# Fitting an antibody to an aromatic patch on a polyketide cyclase family protein

How does an antibody cover a greasy, aromatic surface while also satisfying the charges at its edge? That was the problem posed by this target, a polyketide cyclase/dehydrase and lipid transport protein from Bacillota. Its helices and strands presented phenylalanine, tryptophan, tyrosine and methionine side chains, while neighbouring loops carried two acids and a lysine. All structures and binding changes described here were computed, not measured.

Target sequence: MASANRKEVFHSDMETVWEAVTSLEDYAWRSDLDRIEILEPENSGSAGAKSPIHTGMKFREYTKDGFATTFTITAYEPMERYEFDMENENMQGHWIGTFEKITAGARADFTENVKAKKFWMKPFVGIYLRNQQKQYMEDLRKKLEG

Starting antibody Fv: VH: QVQLQQSGPELVRPGASVKMSCKASGYTRAFYFDHWVKQRPGQALEWIGMIFVKVETPTLNQKFRGKATLNVDKSSNTAYMQLSSLTSEDSAVYYCARQEDVIFYWGQGTTLTVSS VL: DIQMTQSPASLSASVGETVTITCRASENIGNNLTWYQQKQGKSPQLLVYNANNLFEGVPSRFSGSGSGTQFSLKINSLQPEDFGGYFCQHLDGYSVTFGGGTKLEVK

Predicted starting complex, target first:
């Protein structure tokens, strides 16, 4: 089990921070990401392609170097809390984002826990997690504050 | 299925350095490691080290610290190993291998001869 | 550090015989052991992975068994092409360890 936590203050209003973190459509600011695919439940109607973000919703991120990771939203409390499970063939984890409106803008507190599914990945999951979180936070800061 | 093509044989003098390449082609899984292995004539295989290509992080056998340096060029899908301060003990066949899960795919080997 | 002890180092046998080669790990490695054949001057060829899974295309006269610290490669009814080198490999995410090898020679 590897864990990472990062608490940051952004000098942007809460609505802007929330939208940047949670949007499944505006993600070009993610330097490692190729695309996001929203996964519909089996037997769902066509309206699922435009469904609002909700608990139980699944999506898949594809990175530019060809990795695919499936996400399941486990908590969605607008401008307060966002959580999801994540899984690919090598690892699985859980991400928690909490948000607080402050005078200077917004405080975000992100926690991620990941474990390897493969024994040969165990020594490397922590290095991978820290590398990915660092890149994500750099991209987010640039998106929000230039 | 991934295939590995290693650079050609090398004849070098003691004290020199050499850099070998290992180019991968074909299908490759998302997470993989490139390994390097030494085999002197009539002897067992000896693991030199590996690199986790996704984050370009090497791990070396302690016996090869200061001797071997591992790198990758992700854009050309090529792994490199440099051997320094060569002696006759470094004369061997060197293999690269790509690990996908628990399966290793081996290159054809590069013969290094260190001779005065 | 895990040590892999392979035996025998050399083995003479005739075509049609059945032979067994063993690897012993210095500590419990579960089923995390791979067997290879290596002809002189050639790169290793995979035979068995995860102790007992026969690789695609490998003849069924080859089989692997064992777990924990004791592992065996068995070759039933030796064929002329089976003579050569054999070795085991253990992978643990930090390193790779090879057995010392077995030279299988025609009697």
């Amino acid at each position: 089990m590897a864990s990472a936590n990062r608490k940051e203050v952004f000098h942007s209003d809460m609505e802007t921070v929330w939208e940047a973190v949670t949007s499944l459509e505006d993600y070009a600011w993610r330097s490692d990401l190729d695309r996001i695919e929203i996964l519909e439940p089996e037997n769902s109607g066509s309206a699922g392609a435009k469904s609002p973000i909700h608990t139980g919703m699944k999506f898949r991120e594809y990175t530019k170097d060809g990795f695919a990771t499936t996400f399941t939203i486990t908590a969605y409390e607008p401008m307060e809390r966002y959580e999801f499970d994540m899984e690919n063939e090598n690892m699985q984890g859980h991400w928690i984002g909490t948000f607080e409106k402050i005078t200077a803008g917004a405080r975000a507190d992100f926690t991620e826990n990941v474990k390897a599914k493969k024994f040969w990945m165990k020594p490397f999951v922590g290095i991978y997690l820290r590398n990915q979180q660092k890149q994500y936070m750099e991209d987010l800061r640039k998106k929000l504050e230039g | 299925q991934v295939q590995l093509q290693q650079s050609g044989p090398e004849l070098v003098r003691p004290g020199a350095s050499v850099k070998m390449s290992c180019k991968a082609s074909g299908y490759t899984r998302a997470f993989y490691f490139d390994h390097w292995v030494k085999q002197r004539p009539g002897q067992a295989l000896e693991w030199i080290g590996m690199i986790f290509v996704k984050v370009e992080t090497p791990t070396l056998n302690q016996k090869f610290r200061g001797k071997a340096t591992l790198n990758v060029d992700k854009s050309s899908n090529t792994a490199y190993m440099q051997l320094s301060s060569l002696t006759s003990e470094d004369s061997a066949v060197y293999y690269c291998a790509r690990q996908e899960d628990v399966i290793f795919y081996w290159g054809q080997g590069t013969t290094l001869t260190v001779s005065s | 550090d895990i040590q892999m002890t392979q035996s025998p180092a050399s083995l003479s046998a005739s075509v049609g015989e059945t032979v067994t080669i063993t690897c012993r790990a210095s500590e419990n490695i579960g089923n995390n052991l791979t067997w290879y054949q290596q002809k002189q001057g050639k790169s290793p060829q995979l035979l068995v992975y995860n102790a007992n899974n026969l690789f695609e295309g490998v003849p069924s006269r080859f089989s692997g068994s064992g777990s924990g610290t004791q592992f065996s490669l068995k070759i039933n009814s030796l064929q002329p092409e089976d003579f050569g080198g054999y070795f085991c490999q253990h992978l643990d995410g930090y390193s790779v360890t090879f057995g010392g090898g077995t030279k299988l020679e025609v009697k």

Residues are numbered sequentially along each chain, without an antibody numbering scheme. Each step edited the best design so far, called the reference.

## 1. Heavy-chain position 30

With lysine in place of heavy-chain Ala30, the variant tied with the reference on predicted affinity. Alanine had rested against target Phe67, whereas lysine only grazed target Glu89. Without a salt bridge, the new charge apparently offered little, and alanine stayed.

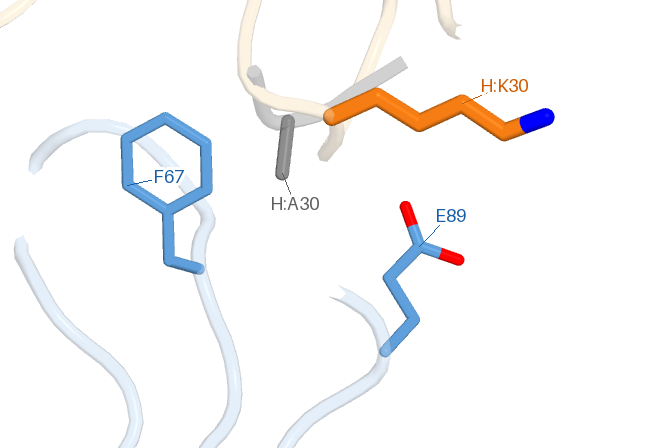
Lysine (orange) in place of heavy-chain Ala30 (gray), with target Phe67 and Glu89 (blue). Here and below, any dashes link polar atoms that lie close in one sampled model; the text goes by what most predictions agree on, which may be fewer bonds.

## 2. Heavy-chain position 33

With arginine in place of heavy-chain Phe33, the complex showed severely impaired binding in the prediction. Phenylalanine had lain against target Trp120 and Phe124, but the variant could not be placed reliably. Burying a charge between those rings was probably costly, and the edit was dropped.

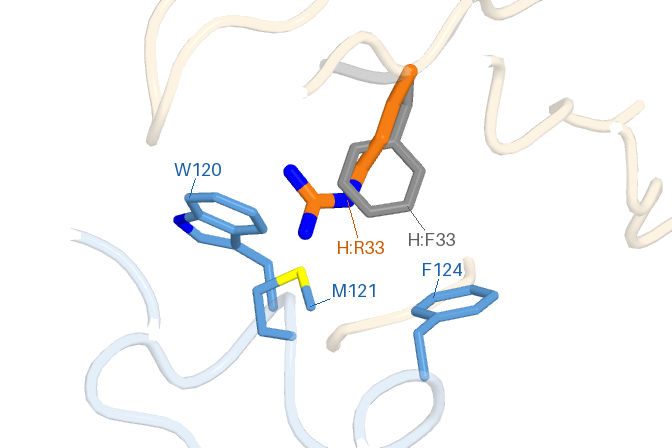
Arginine in place of heavy-chain Phe33, laid onto the reference pose beside target Trp120, Met121 and Phe124.

## 3. Heavy-chain position 31

Tyrosine in place of heavy-chain Phe31 was, in a word, worse for predicted binding. Phenylalanine had nestled among target Phe67, Asn90, Met91, Met121 and Tyr128. Tyrosine added a hydrogen bond to Tyr128 but lost Met121. The bond may not have repaid the cost of stripping water from the hydroxyl, and phenylalanine remained.

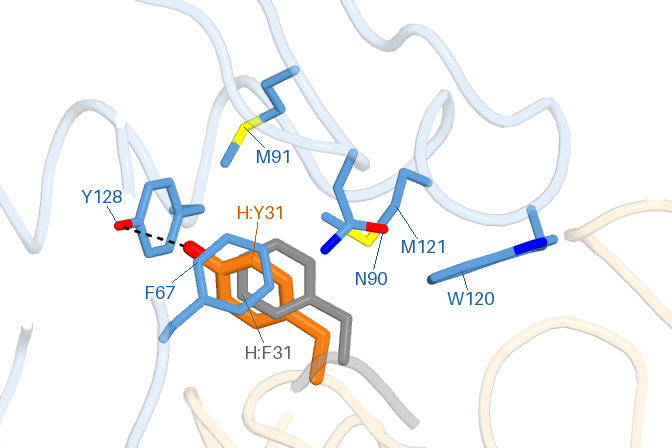
Tyrosine in place of heavy-chain Phe31, with target residues including Phe67, Met121 and Tyr128.

## 4. Heavy-chain positions 30 and 33

Proline in place of heavy-chain Ala30, with leucine in place of heavy-chain Phe33, made for a better predicted binder. Proline kept the contact with target Phe67, and leucine those with target Trp120 and Phe124. Elsewhere, packing was lost between heavy-chain Phe52 and target Met121, and between heavy-chain Asp101 and target Trp120.

The contacts therefore did not explain the gain. Proline may have stiffened the loop, or leucine may have fitted more comfortably, but neither was tested alone. Both entered the reference.

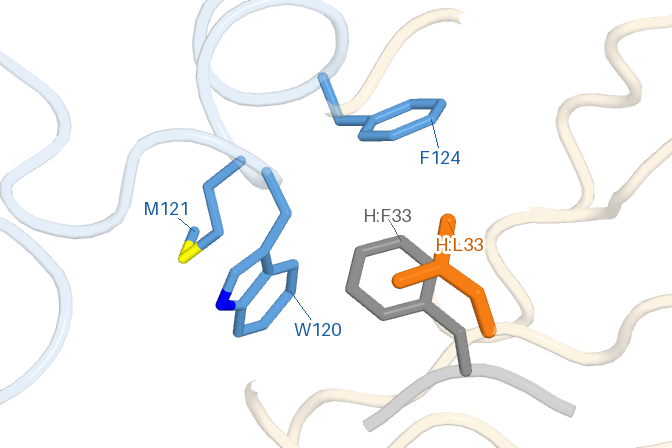
Leucine in place of heavy-chain Phe33, with target Trp120, Met121 and Phe124.

## 5. Light-chain position 32

Isoleucine in place of light-chain Asn32 roughly tied with the reference on computed affinity. Both side chains leaned on target Phe119, so greater hydrophobicity alone seemed to buy nothing here. The edit was not kept.

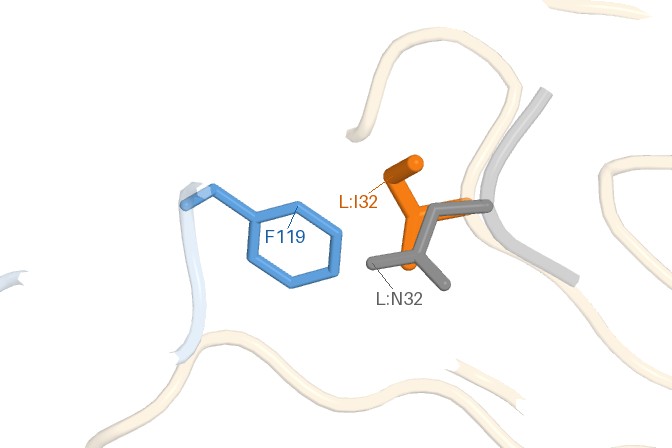
Isoleucine in place of light-chain Asn32, beside target Phe119.

## 6. Heavy-chain positions 30 and 31

With tryptophan in place of heavy-chain Pro30 and arginine in place of heavy-chain Phe31, modelled binding was greatly impaired. Tryptophan extended proline's contact with target Phe67 to Gly66 and Ala68. Arginine, however, found no lasting partner where phenylalanine had touched target Phe67, Met91, Met121 and Tyr128. Heavy-chain Arg29 also traded its salt bridge with target Glu89 for contact with target Gly66.

Vacating the hydrophobic pocket was a plausible cause, although the bulky tryptophan may have shared the blame. Both edits were discarded.

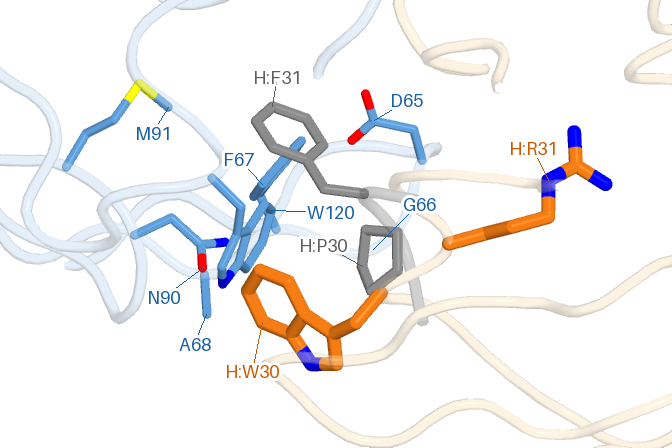
Tryptophan and arginine in place of heavy-chain Pro30 and Phe31, with target residues including Gly66, Phe67, Ala68 and Met91.

## 7. Heavy-chain position 31

In a word, the predicted effect of isoleucine in place of heavy-chain Phe31 was neutral. Isoleucine kept target Met121 and Tyr128, gave up Phe67 and Met91, and reached Trp120, while heavy-chain Phe52 picked up target Tyr128. The pocket seemed to accept a nonpolar side chain without a ring. The reference was unchanged.

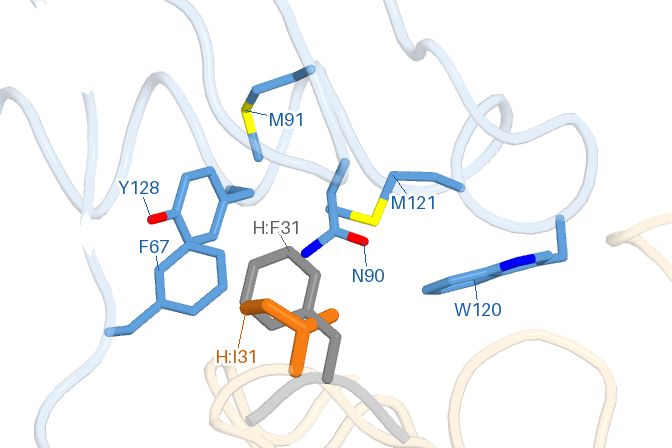
Isoleucine in place of heavy-chain Phe31, with target residues including Trp120, Met121 and Tyr128.

## 8. Heavy-chain position 55 and light-chain position 92

Glutamate in place of heavy-chain Val55, with leucine in place of light-chain Asp92, made for a worse binder in the model. Glutamate retained valine's contacts with target Ile127, Tyr128 and Asn131 and added a hydrogen bond to Asn131. Leucine lost aspartate's faint contact with target Phe119 and Trp120. A carboxylate beside nonpolar groups may have cost more than its bond returned, but the two effects could not be separated. Neither edit was kept.

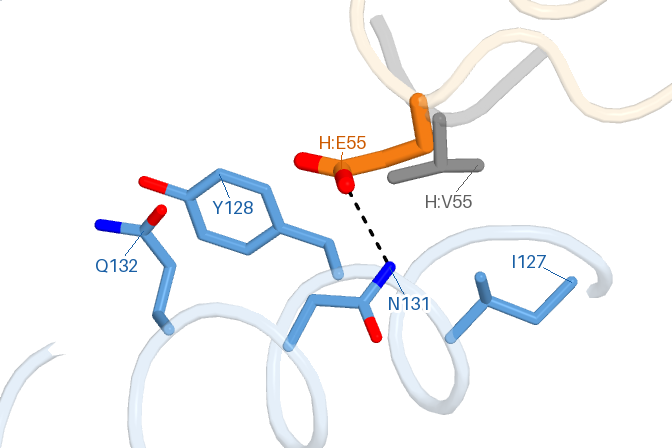
Glutamate in place of heavy-chain Val55, with target Ile127, Tyr128, Asn131 and Gln132.

## 9. Heavy-chain position 52

Tryptophan in place of heavy-chain Phe52 came out about level with the reference on predicted affinity. The larger ring reached beyond target Phe124 to Ile127 and Tyr128. Among the accompanying shifts, heavy-chain Phe31 gained target Phe124 but lost Met91 and Tyr128, heavy-chain Leu33 lost target Trp120, and heavy-chain Arg29 approached the like-charged target Lys118. Gains and losses seemingly cancelled, and phenylalanine stayed.

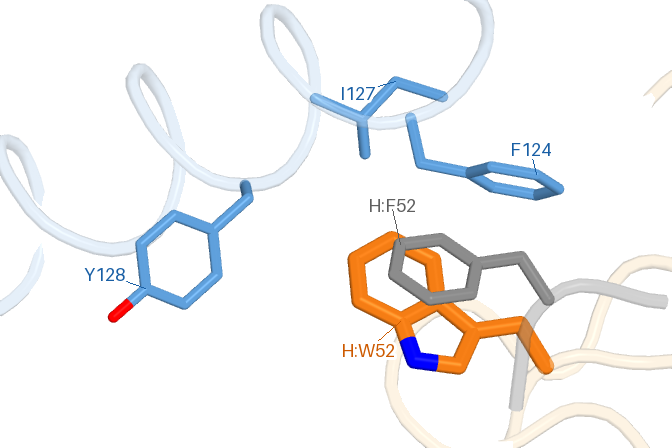
Tryptophan in place of heavy-chain Phe52, with target Phe124, Ile127 and Tyr128.

## 10. Heavy-chain position 31

With histidine in place of heavy-chain Phe31, the complex showed weaker computed binding. Histidine kept target Phe67 and Tyr128 and hydrogen-bonded to Asn90, but lost both methionines, although heavy-chain Phe52 regained target Met121. As with tyrosine, a polar bond appeared to be a poor exchange for nonpolar packing. The edit was dropped.

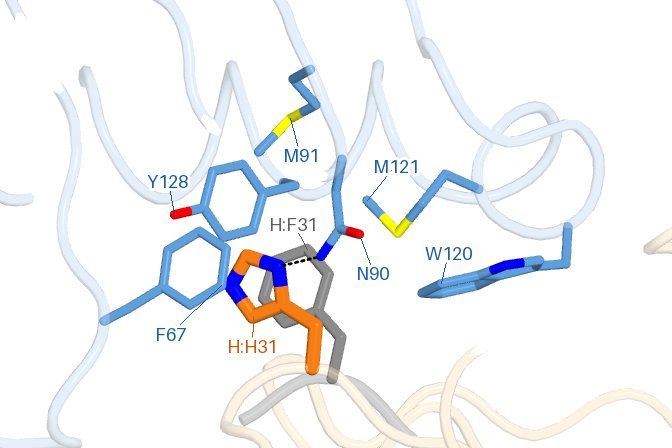
Histidine in place of heavy-chain Phe31, with target residues including Phe67, Asn90 and Tyr128.

## 11. Light-chain position 32

For arginine in place of light-chain Asn32, the one-word prediction was better. Arginine touched target Phe119, just as asparagine and isoleucine had, so its partner alone did not explain the difference. Its flat, positive guanidinium group may have formed a cation–π interaction with the ring, which neither of the others could offer. Arginine joined the reference.

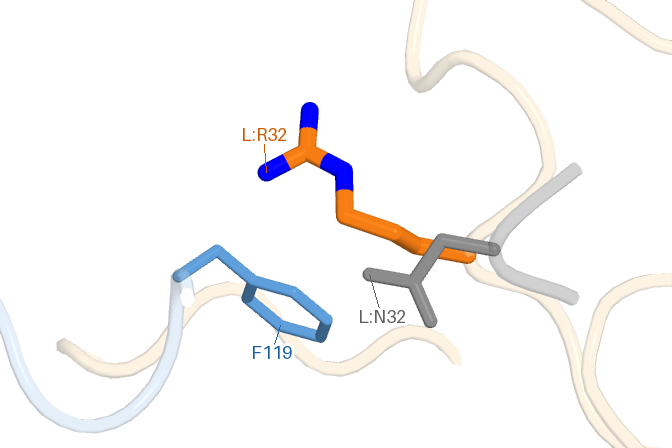
Arginine in place of light-chain Asn32, beside target Phe119.

## 12. Heavy-chain position 52 and light-chain position 94

Leucine in place of heavy-chain Phe52, with phenylalanine in place of light-chain Tyr94, made for a poorer predicted binder. Leucine still met target Phe124, and the new phenylalanine still met target Pro123. These unchanged partners left it unclear whether the lost ring or the lost hydroxyl mattered. Neither edit was carried forward.

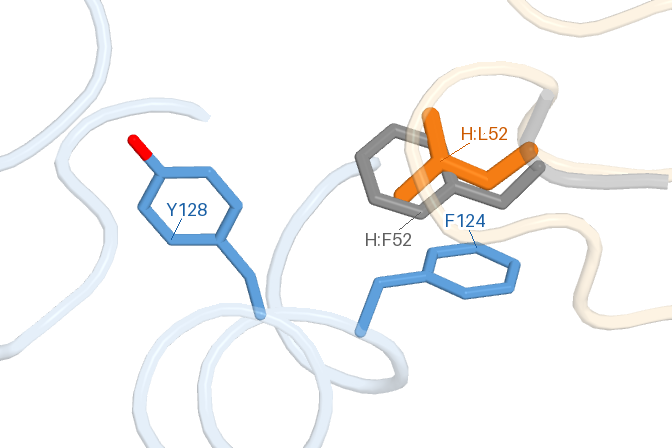
Leucine in place of heavy-chain Phe52, with target Phe124 and Tyr128.

## 13. Heavy-chain position 101 and light-chain position 92

With tyrosine in place of heavy-chain Asp101 and leucine in place of light-chain Asp92, the variant lost heavily to the reference on predicted affinity. No trustworthy binding arrangement emerged. Asp101 had made a salt bridge with target Lys118 and a hydrogen bond to target Trp120, while Asp92 had merely brushed target Phe119. Losing the heavy-chain anchor seemed the likelier cause, though the same light-chain edit had also figured in step 8's decline. Both aspartates stayed.

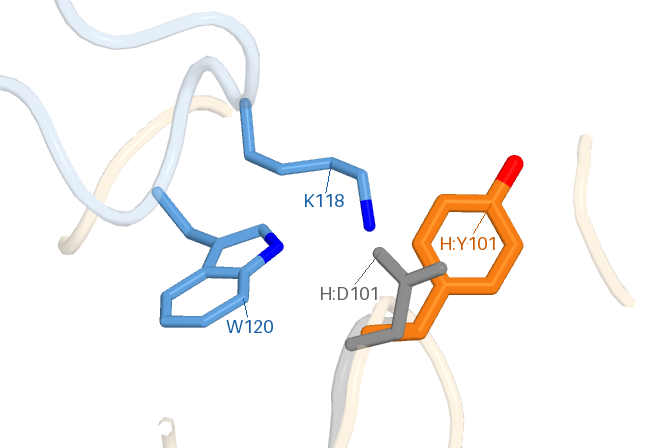
Tyrosine in place of heavy-chain Asp101, laid onto the reference pose beside target Lys118 and Trp120.

## 14. Heavy-chain positions 55 and 99

With threonine in place of heavy-chain Val55 and lysine in place of heavy-chain Gln99, expected binding fell sharply. Valine had rested on target Ile127, Tyr128 and Asn131, and glutamine had skimmed target Trp120. The variant's placement was too uncertain to assign contacts. Added polarity or charge near these largely nonpolar surfaces might have been responsible, and both edits were dropped.

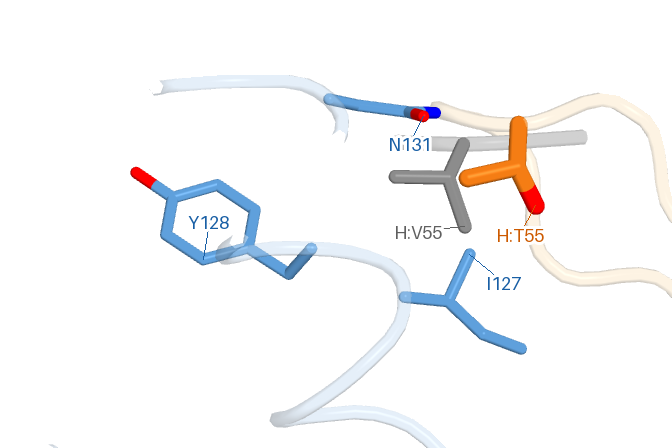
Threonine in place of heavy-chain Val55, laid onto the reference pose beside target Ile127, Tyr128 and Asn131.

## 15. Heavy-chain position 31 and light-chain position 30

Leucine in place of heavy-chain Phe31, with lysine in place of light-chain Gly30, was in a word better for predicted binding. Leucine kept target Phe67, Asn90, Met121 and Tyr128 but released Met91 and Trp120, and heavy-chain Val55 lost target Tyr128. Neither glycine nor lysine engaged the target consistently. The contacts did not explain the gain, which could have come from either edit. Both were kept.

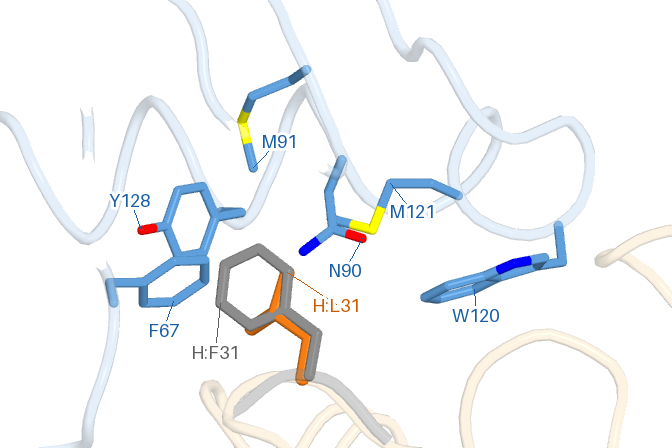
Leucine in place of heavy-chain Phe31, with target residues including Phe67, Asn90, Met121 and Tyr128.

## What the predictions favored

The best design came from step 15 and was predicted to bind far better than the start. It carried heavy-chain Pro30, Leu31 and Leu33, and light-chain Lys30 and Arg32.

Final sequence: VH: QVQLQQSGPELVRPGASVKMSCKASGYTRPLYLDHWVKQRPGQALEWIGMIFVKVETPTLNQKFRGKATLNVDKSSNTAYMQLSSLTSEDSAVYYCARQEDVIFYWGQGTTLTVSS VL: DIQMTQSPASLSASVGETVTITCRASENIKNRLTWYQQKQGKSPQLLVYNANNLFEGVPSRFSGSGSGTQFSLKINSLQPEDFGGYFCQHLDGYSVTFGGGTKLEVK

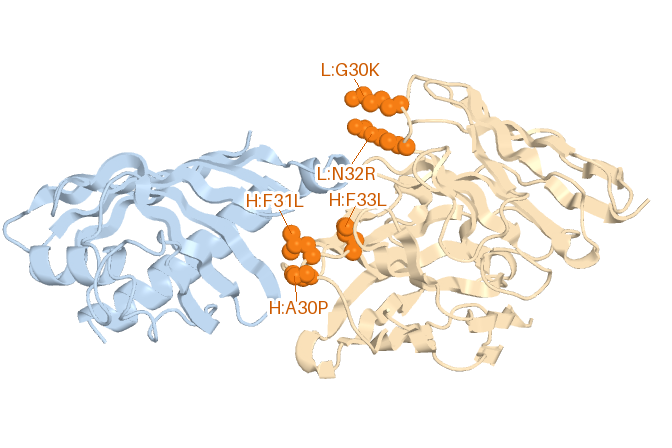
The final complex, with the target pale blue, the antibody pale orange and the changed side chains as orange spheres.

The predictions favored a nonpolar core on the heavy chain: proline at 30 against target Phe67, leucine, isoleucine or phenylalanine at 31 beside target Met121 and Tyr128, and leucine at 33 against target Trp120 and Phe124. An aromatic ring at heavy-chain 52 and valine at 55 extended that cover over target Phe124 and Ile127.

Around the core, they favored charges with specific partners. Heavy-chain Asp101 paired with target Lys118, and light-chain Arg32 lay against target Phe119. Heavy-chain Arg29 and Lys54, never edited, bridged to target Glu89 and Asp65, respectively.

The predictions argued against polar or charged side chains at heavy-chain 31 and arginine at 33. On the weaker evidence of paired edits, they also argued against polarity at heavy-chain 55 and removal of Asp101. Extra bulk or an extra hydrogen bond did not by itself improve predicted binding.